The target is a bacterial DUF4440 domain-containing protein.

Target sequence: MTVFDQLRRLEPIFHTPAFGRTLDDFARRMTDDYWEVGASGTRYGRAEILAHLAASPPVDAGQAGWALSEAGIAELGGGTYLFTYALTQGGRRTRRATLWVRAGDDWQIRYHQGTLCGRASSSQL

Starting nanobody, numbered sequentially along the chain: QVQLQESGGGLVQAGGSLRLSCAASGNTESLIAMGWYRQAPGKEREFVAAITRGLITQYADSVKGRFTISRDNAKNTVYLQMNSLKPEDTAVYYCASLFEEYWGQGTQVTVSS

Structure prediction before any mutation:
Amino acid sequence: MTVFDQLRRLEPIFHTPAFGRTLDDFARRMTDDYWEVGASGTRYGRAEILAHLAASPPVDAGQAGWALSEAGIAELGGGTYLFTYALTQGGRRTRRATLWVRAGDDWQIRYHQGTLCGRASSSQL
Amino acid sequence: QVQLQESGGGLVQAGGSLRLSCAASGNTESLIAMGWYRQAPGKEREFVAAITRGLITQYADSVKGRFTISRDNAKNTVYLQMNSLKPEDTAVYYCASLFEEYWGQGTQVTVSS
């Protein structure tokens, strides 16, 4: 299985069975210095994300009917990969970037960012 | 409607202790997670600690081992025990609900060296 295939099974983070199901699973998926920026621009640290996940377990992306498209991967060196995609959640579309790092034979997230897509633009070159 | 009221702030010497309280009133049955945030002058508000209704806790790294969050569900009150206080802990401390975005007015904690 390629690195792309391995990471694709884990995305969207927190919302797939392969990523994890329990709070302990989520904590093991995150590096000690993990942080993220939500699509609103709000910064969240590791502890705050774990508090949110503990209080409100994530929905399964497949059962919720979310669509992941335009997935890409770039190797950055040192076992670090950038995984990017578009995510459609009902009428909401975001672009996502996750920095993945190798942890033995498995993977941890180091950083994630969501960006809310604006209106479709006809002015792109 | 929920109202949050902090108490227990004050002036303390470095190495000292304070206990903050956050009393919730109103329709508190929906409050599934509560937490403490702090804001020092000239800095962004930062996460300190959170506790769920099921008593699961999370802490910012800067306060682990020194601060303890607890919750009395019967009294709708959340506590923050702050030990081994440092001048860097000086801030306004806010009680907040994590999902409903209710905030208290804040209580000043000042740690002098």

Every structure and binding outcome described here is a computational prediction, not a measurement.

## Step 1: Q58F

The first change was Q to F at position 58, in the binder's CDR2 loop. The glutamine had rested against A47, L50 and A51 on a target helix.

This brought a predicted gain, and the variant became the best design so far. F58 touched the target's L23, L50, A51 and A54, while binder I56 lost contact with target A54, and binder F99 with target A55 and S56. Leucines and alanines make a greasy patch, which a flat, nonpolar ring probably covers better than a polar amide does.

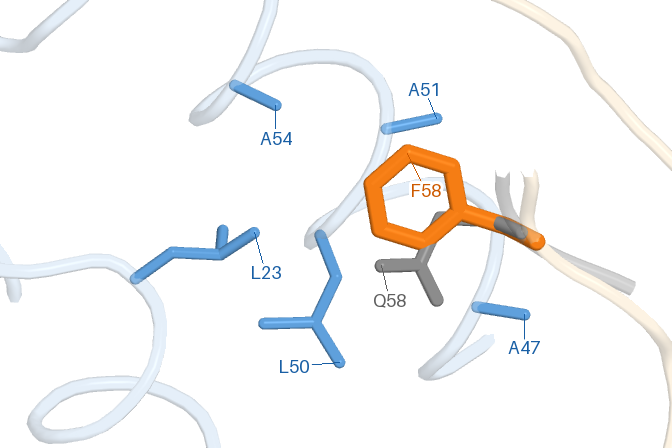
Q58F beside target L23, A47, L50, A51 and A54, with the old side chain gray, the new one orange and target residues blue. The close-ups each come from a single predicted structure, whose polar contacts are dashed; the text follows the consensus of the predictions, so the two can differ.

## Step 2: A33N

In CDR1, the binder went from A to N at position 33, where the alanine only grazed target A55.

A large predicted loss followed, and the change was dropped. The nanobody had no reliable placement on the target, leaving no contacts to interpret. The alanine's faint contact does not explain so large an effect.

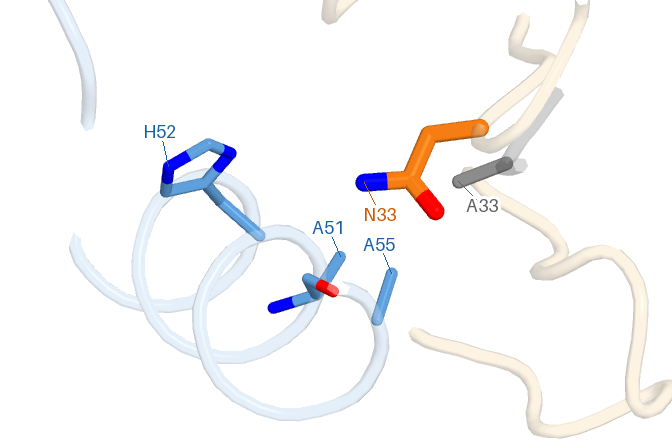
A33N with target A51, H52 and A55.

## Step 3: F58N

This step tried F to N at position 58, replacing the binder ring that lay on target L23, L50, A51 and A54.

The result was a large predicted loss, with no dependable binding pose, so F58 stayed. Asparagine is polar and shorter than even the original glutamine, and probably could not cover the patch.

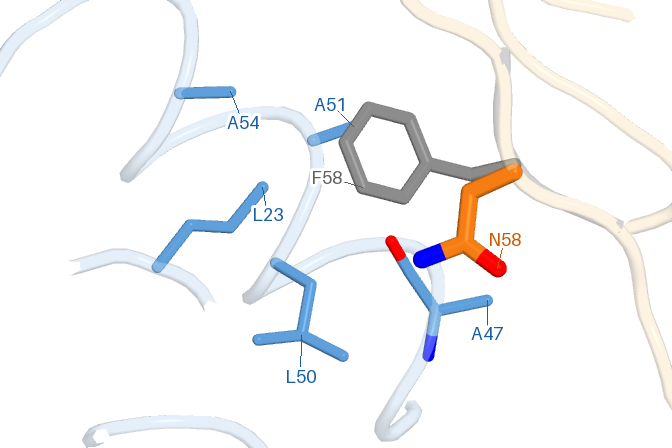
N58 overlaid on the F58 pose, near target L23, L50, A51 and A54.

## Step 4: F58H

The same binder phenylalanine, with its hold on the target's leucines and alanines, was changed again: F to H at position 58.

Predicted binding suffered a large loss, and histidine was set aside. The complex could not be modelled with confidence. Histidine is aromatic too, but its smaller ring carries polar nitrogens that may have found no partners here.

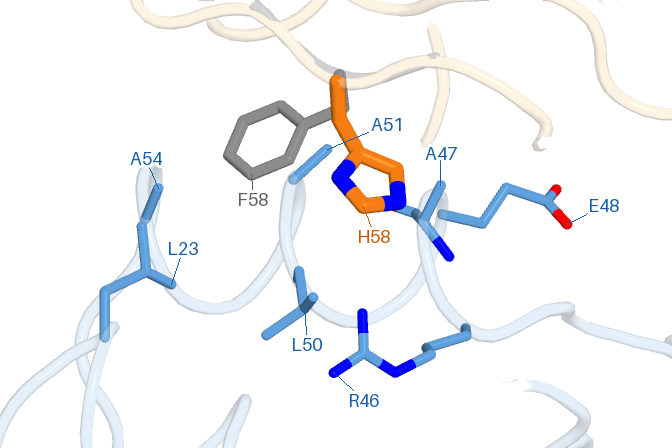
H58 overlaid on the F58 pose, near target L23, A47, L50, A51 and A54.

## Step 5: T52K

Elsewhere in CDR2 came T to K at position 52. The binder's threonine had sat against target A55.

The change was discarded after a large predicted loss. No convincing pose emerged, perhaps because a long, charged lysine fits poorly where a compact side chain met a methyl group.

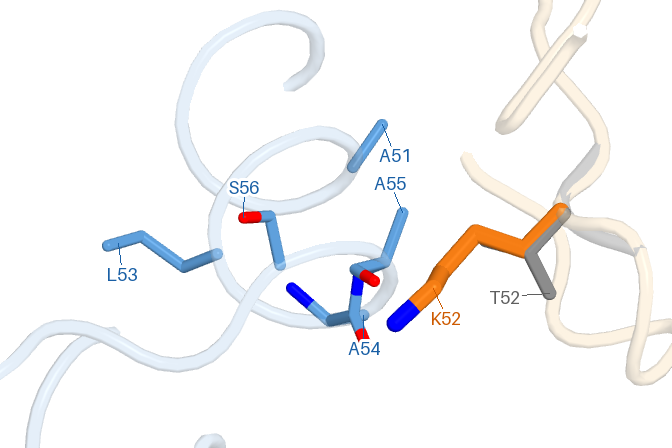
K52 overlaid on the T52 pose, near target A51, A54 and A55.

## Step 6: F58E

With F to E at position 58, an acid replaced the binder ring covering target L23, L50, A51 and A54.

This gave a large predicted loss and was not kept. The binder's placement became uncertain. Glutamate is shaped much like the starting glutamine, so a likely problem was the cost of pulling its charge out of water onto a nonpolar surface.

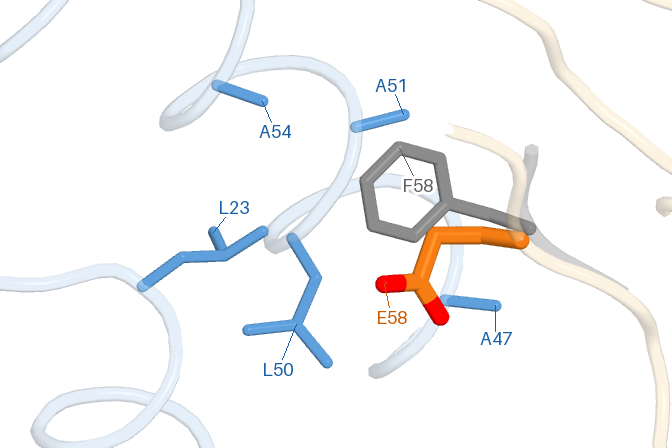
F58E with target L23, A47, L50, A51 and A54.

## Step 7: L98E

In CDR3, the change was L to E at position 98. In the best design so far, this leucine only brushed target E48 and A51.

The predicted loss was large, so leucine remained. Without a trustworthy pose the cause is uncertain, but the change removed a nonpolar side chain and may also have put a negative charge near the target's acidic E48.

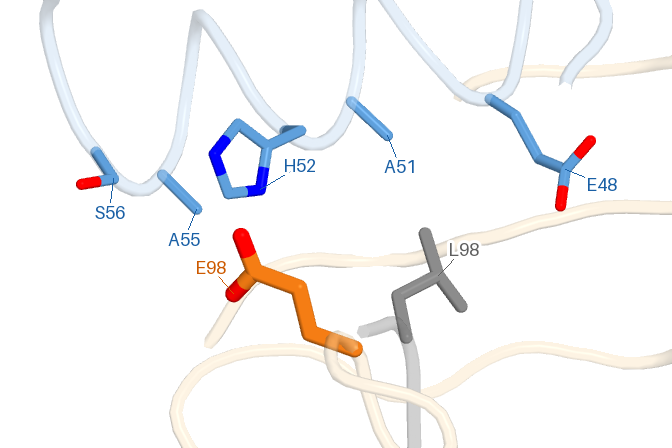
E98 overlaid on the L98 pose, near target E48, A51 and H52.

## Step 8: F58W

Next came F to W at position 58, putting a larger aromatic group where the binder met target L23, L50, A51 and A54.

Tryptophan produced a large predicted loss and was rejected. It yielded no credible pose, possibly because the double ring was too bulky to let the surrounding surfaces meet. Phenylalanine's advantage seems to involve fit as well as greasiness.

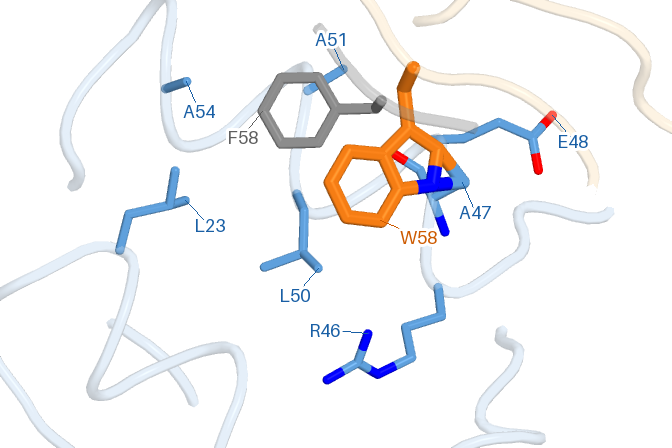
W58 overlaid on the F58 pose, near target L23, A47, L50, A51 and A54.

## Step 9: A33D

The binder alanine that skimmed target A55 was changed from A to D at position 33.

There was essentially no predicted change, and A33 was retained. D33 settled against target A55, as did binder F99, while binder I32 and T52 lost touch with it. That exchange may have evened out. The contacts do not explain why aspartate was tolerated when the similarly sized asparagine was not.

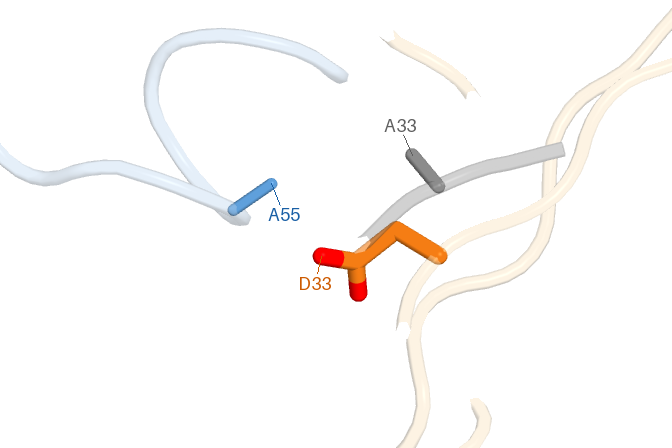
A33D with target A55.

## Step 10: A50P

This step made A to P at position 50 in the binder's CDR2, where the alanine had only marginal contact with target A51.

It ended in a large predicted loss, and alanine stayed. The variant had no well-defined pose. Proline restricts the backbone and removes a hydrogen-bond donor, so it may have distorted the strand leading into the loop.

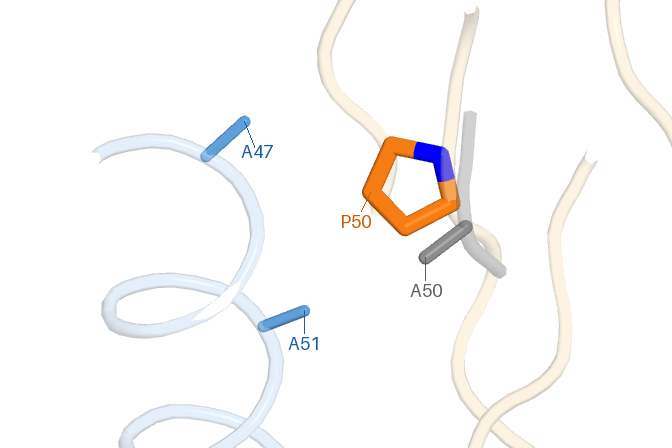
A50P with target A47 and A51.

## Step 11: F99D

Back in CDR3, the change was F to D at position 99. The binder's phenylalanine had been lying against target Y44 and H52.

A predicted gain made this the new best design so far, now carrying F58 and D99. The aspartate had no consistent target contact, and binder T52 lost its contact with target A55. These contacts do not account for the gain, though removing a bulky ring may have let the loop sit more comfortably.

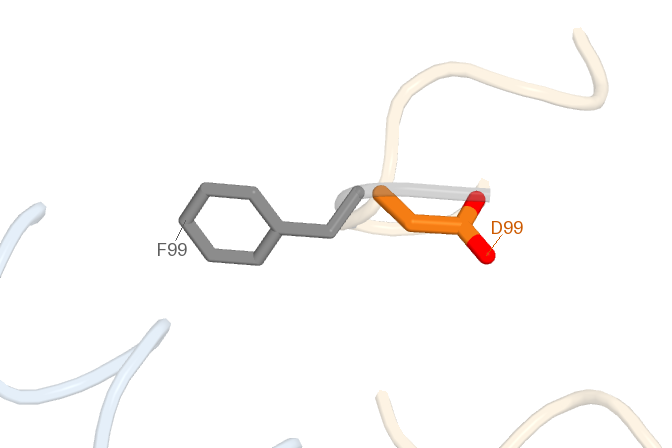
F99D, with the earlier binder overlaid on the new pose and no target residue close enough to draw.

## Step 12: L98Q

The neighboring binder residue went from L to Q at position 98. By now the leucine nestled against target A51 and H52, and its backbone formed a hydrogen bond with H52.

The outcome was a large predicted loss, so the change went no further. Like glutamate, glutamine left the pose unresolved. Since it is neutral, the two results point to the missing nonpolar side chain more than to charge alone.

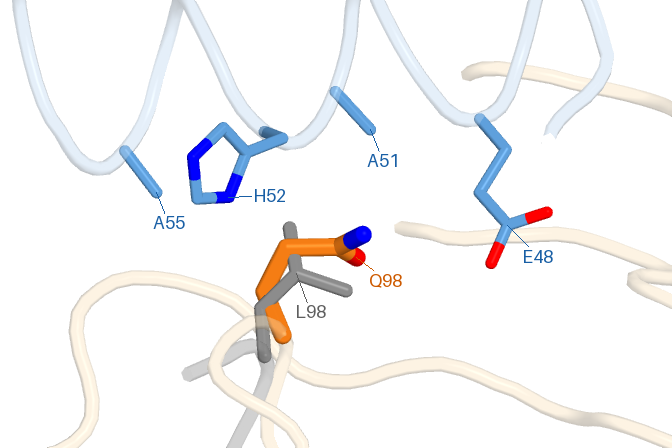
L98Q with target E48, A51, H52 and A55.

## Step 13: I32K

In CDR1, the binder was changed from I to K at position 32. The isoleucine had leaned on target A55.

This step delivered a predicted gain, and K32 joined F58 and D99 in the best design so far. The lysine made only glancing contact with target A55, but binder E100 was no longer close to target E48. Separating those negative charges may have helped, since the lysine itself formed no evident new bond to the target.

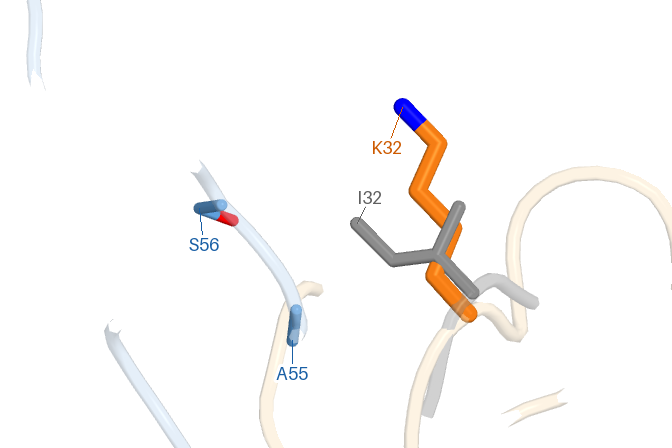
I32K with target A55 and S56.

## Step 14: E100L

The change here was E to L at position 100, a binder CDR3 residue with no lasting target contact.

It registered as a predicted loss, and E100 was kept. Leucine found no stable contact either, and binder A33 came away from target A55. The change may have shifted the loops while adding a greasy side chain with nothing on the target to cover.

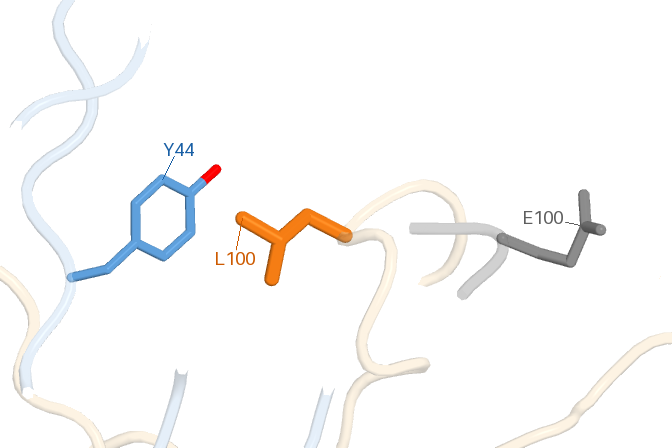
E100L near target Y44, with the earlier binder overlaid on the new pose.

## Step 15: Y59V

In the binder's CDR2, Y to V at position 59 replaced a tyrosine that just reached target A47.

Predicted binding was about level, and tyrosine remained. Valine made the same faint contact, suggesting that this side chain contributes little to the interface.

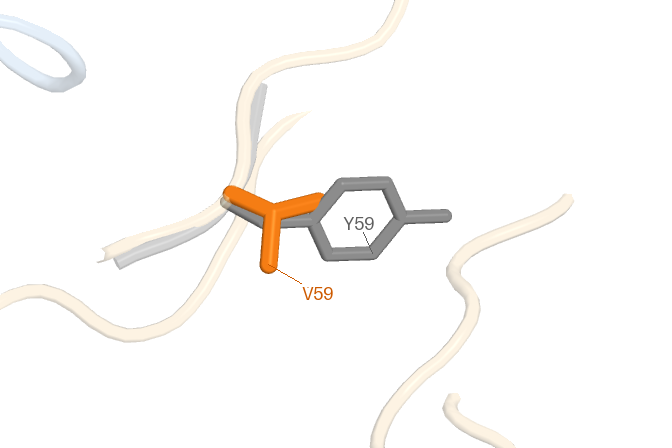
Y59V, with no target residue close enough to draw.

## Step 16: L98I

The binder leucine resting on target A51 and H52 was exchanged for its isomer: L to I at position 98.

Neither a clear gain nor a clear loss was predicted, so L98 stayed. I98 lay against target H52 and hydrogen-bonded to it through the backbone. Binder E100 moved close to target E48 again, and binder A33 lost contact with target A55. Unlike glutamate and glutamine, isoleucine preserved the nonpolar bulk, which probably explains why it was tolerated.

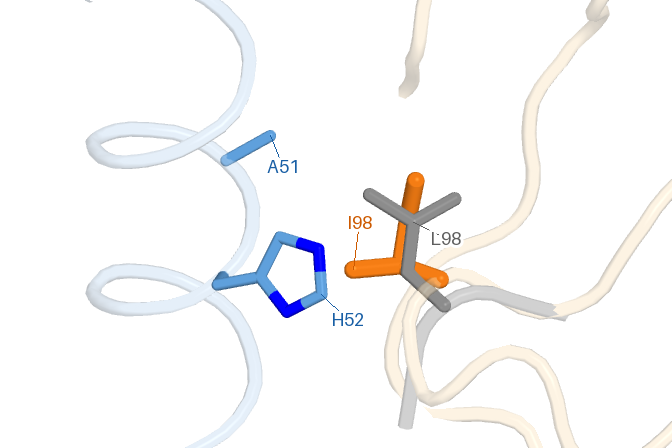
L98I with target A51 and H52.

## What this target wants

The best design overall came from step 13 and carried Q58F, F99D and I32K. It showed a large predicted gain over the start, with a confidently modelled interface.

Final sequence: QVQLQESGGGLVQAGGSLRLSCAASGNTESLKAMGWYRQAPGKEREFVAAITRGLITFYADSVKGRFTISRDNAKNTVYLQMNSLKPEDTAVYYCASLDEEYWGQGTQVTVSS

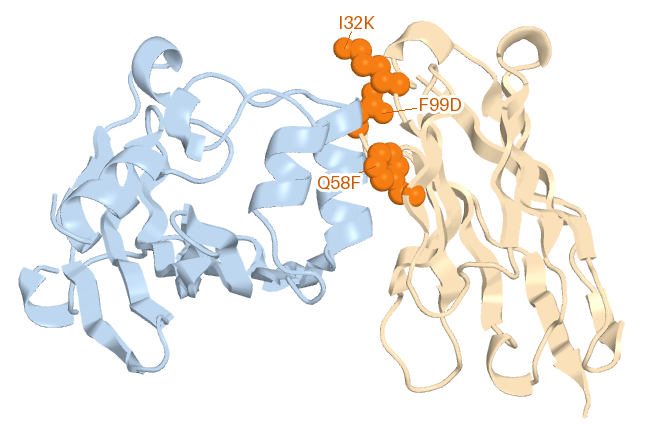
The final complex, with the target pale blue, the binder pale orange and the side chains changed from the start as orange spheres.

The predictions favor a binder that covers the target's helical surface from A47 to A55, together with L23. At binder position 58 they favor phenylalanine, lying on target L23, L50, A51 and A54. Glutamine did less well there, and asparagine, histidine, glutamate and tryptophan did far worse. At binder position 98, facing target A51 and H52, they favor leucine or isoleucine over a polar side chain.

The binder's framework also carried part of the modelled interface, though it was never varied. Its Y37 hydrogen-bonded to target E48, its F47 rested on target A47 and E48, and its E44 formed a salt bridge with target R43.

Around target A55, the predictions favor lysine at binder position 32 and aspartate at 99, although the contacts explain little of either preference. In the final model, binder D99 and A33 both touched A55. Aspartate was also acceptable at binder position 33, as was valine at 59. The predictions argue against asparagine at binder position 33, proline at 50, lysine at 52 and leucine at 100, and they hint that binder acids are best kept away from target E48.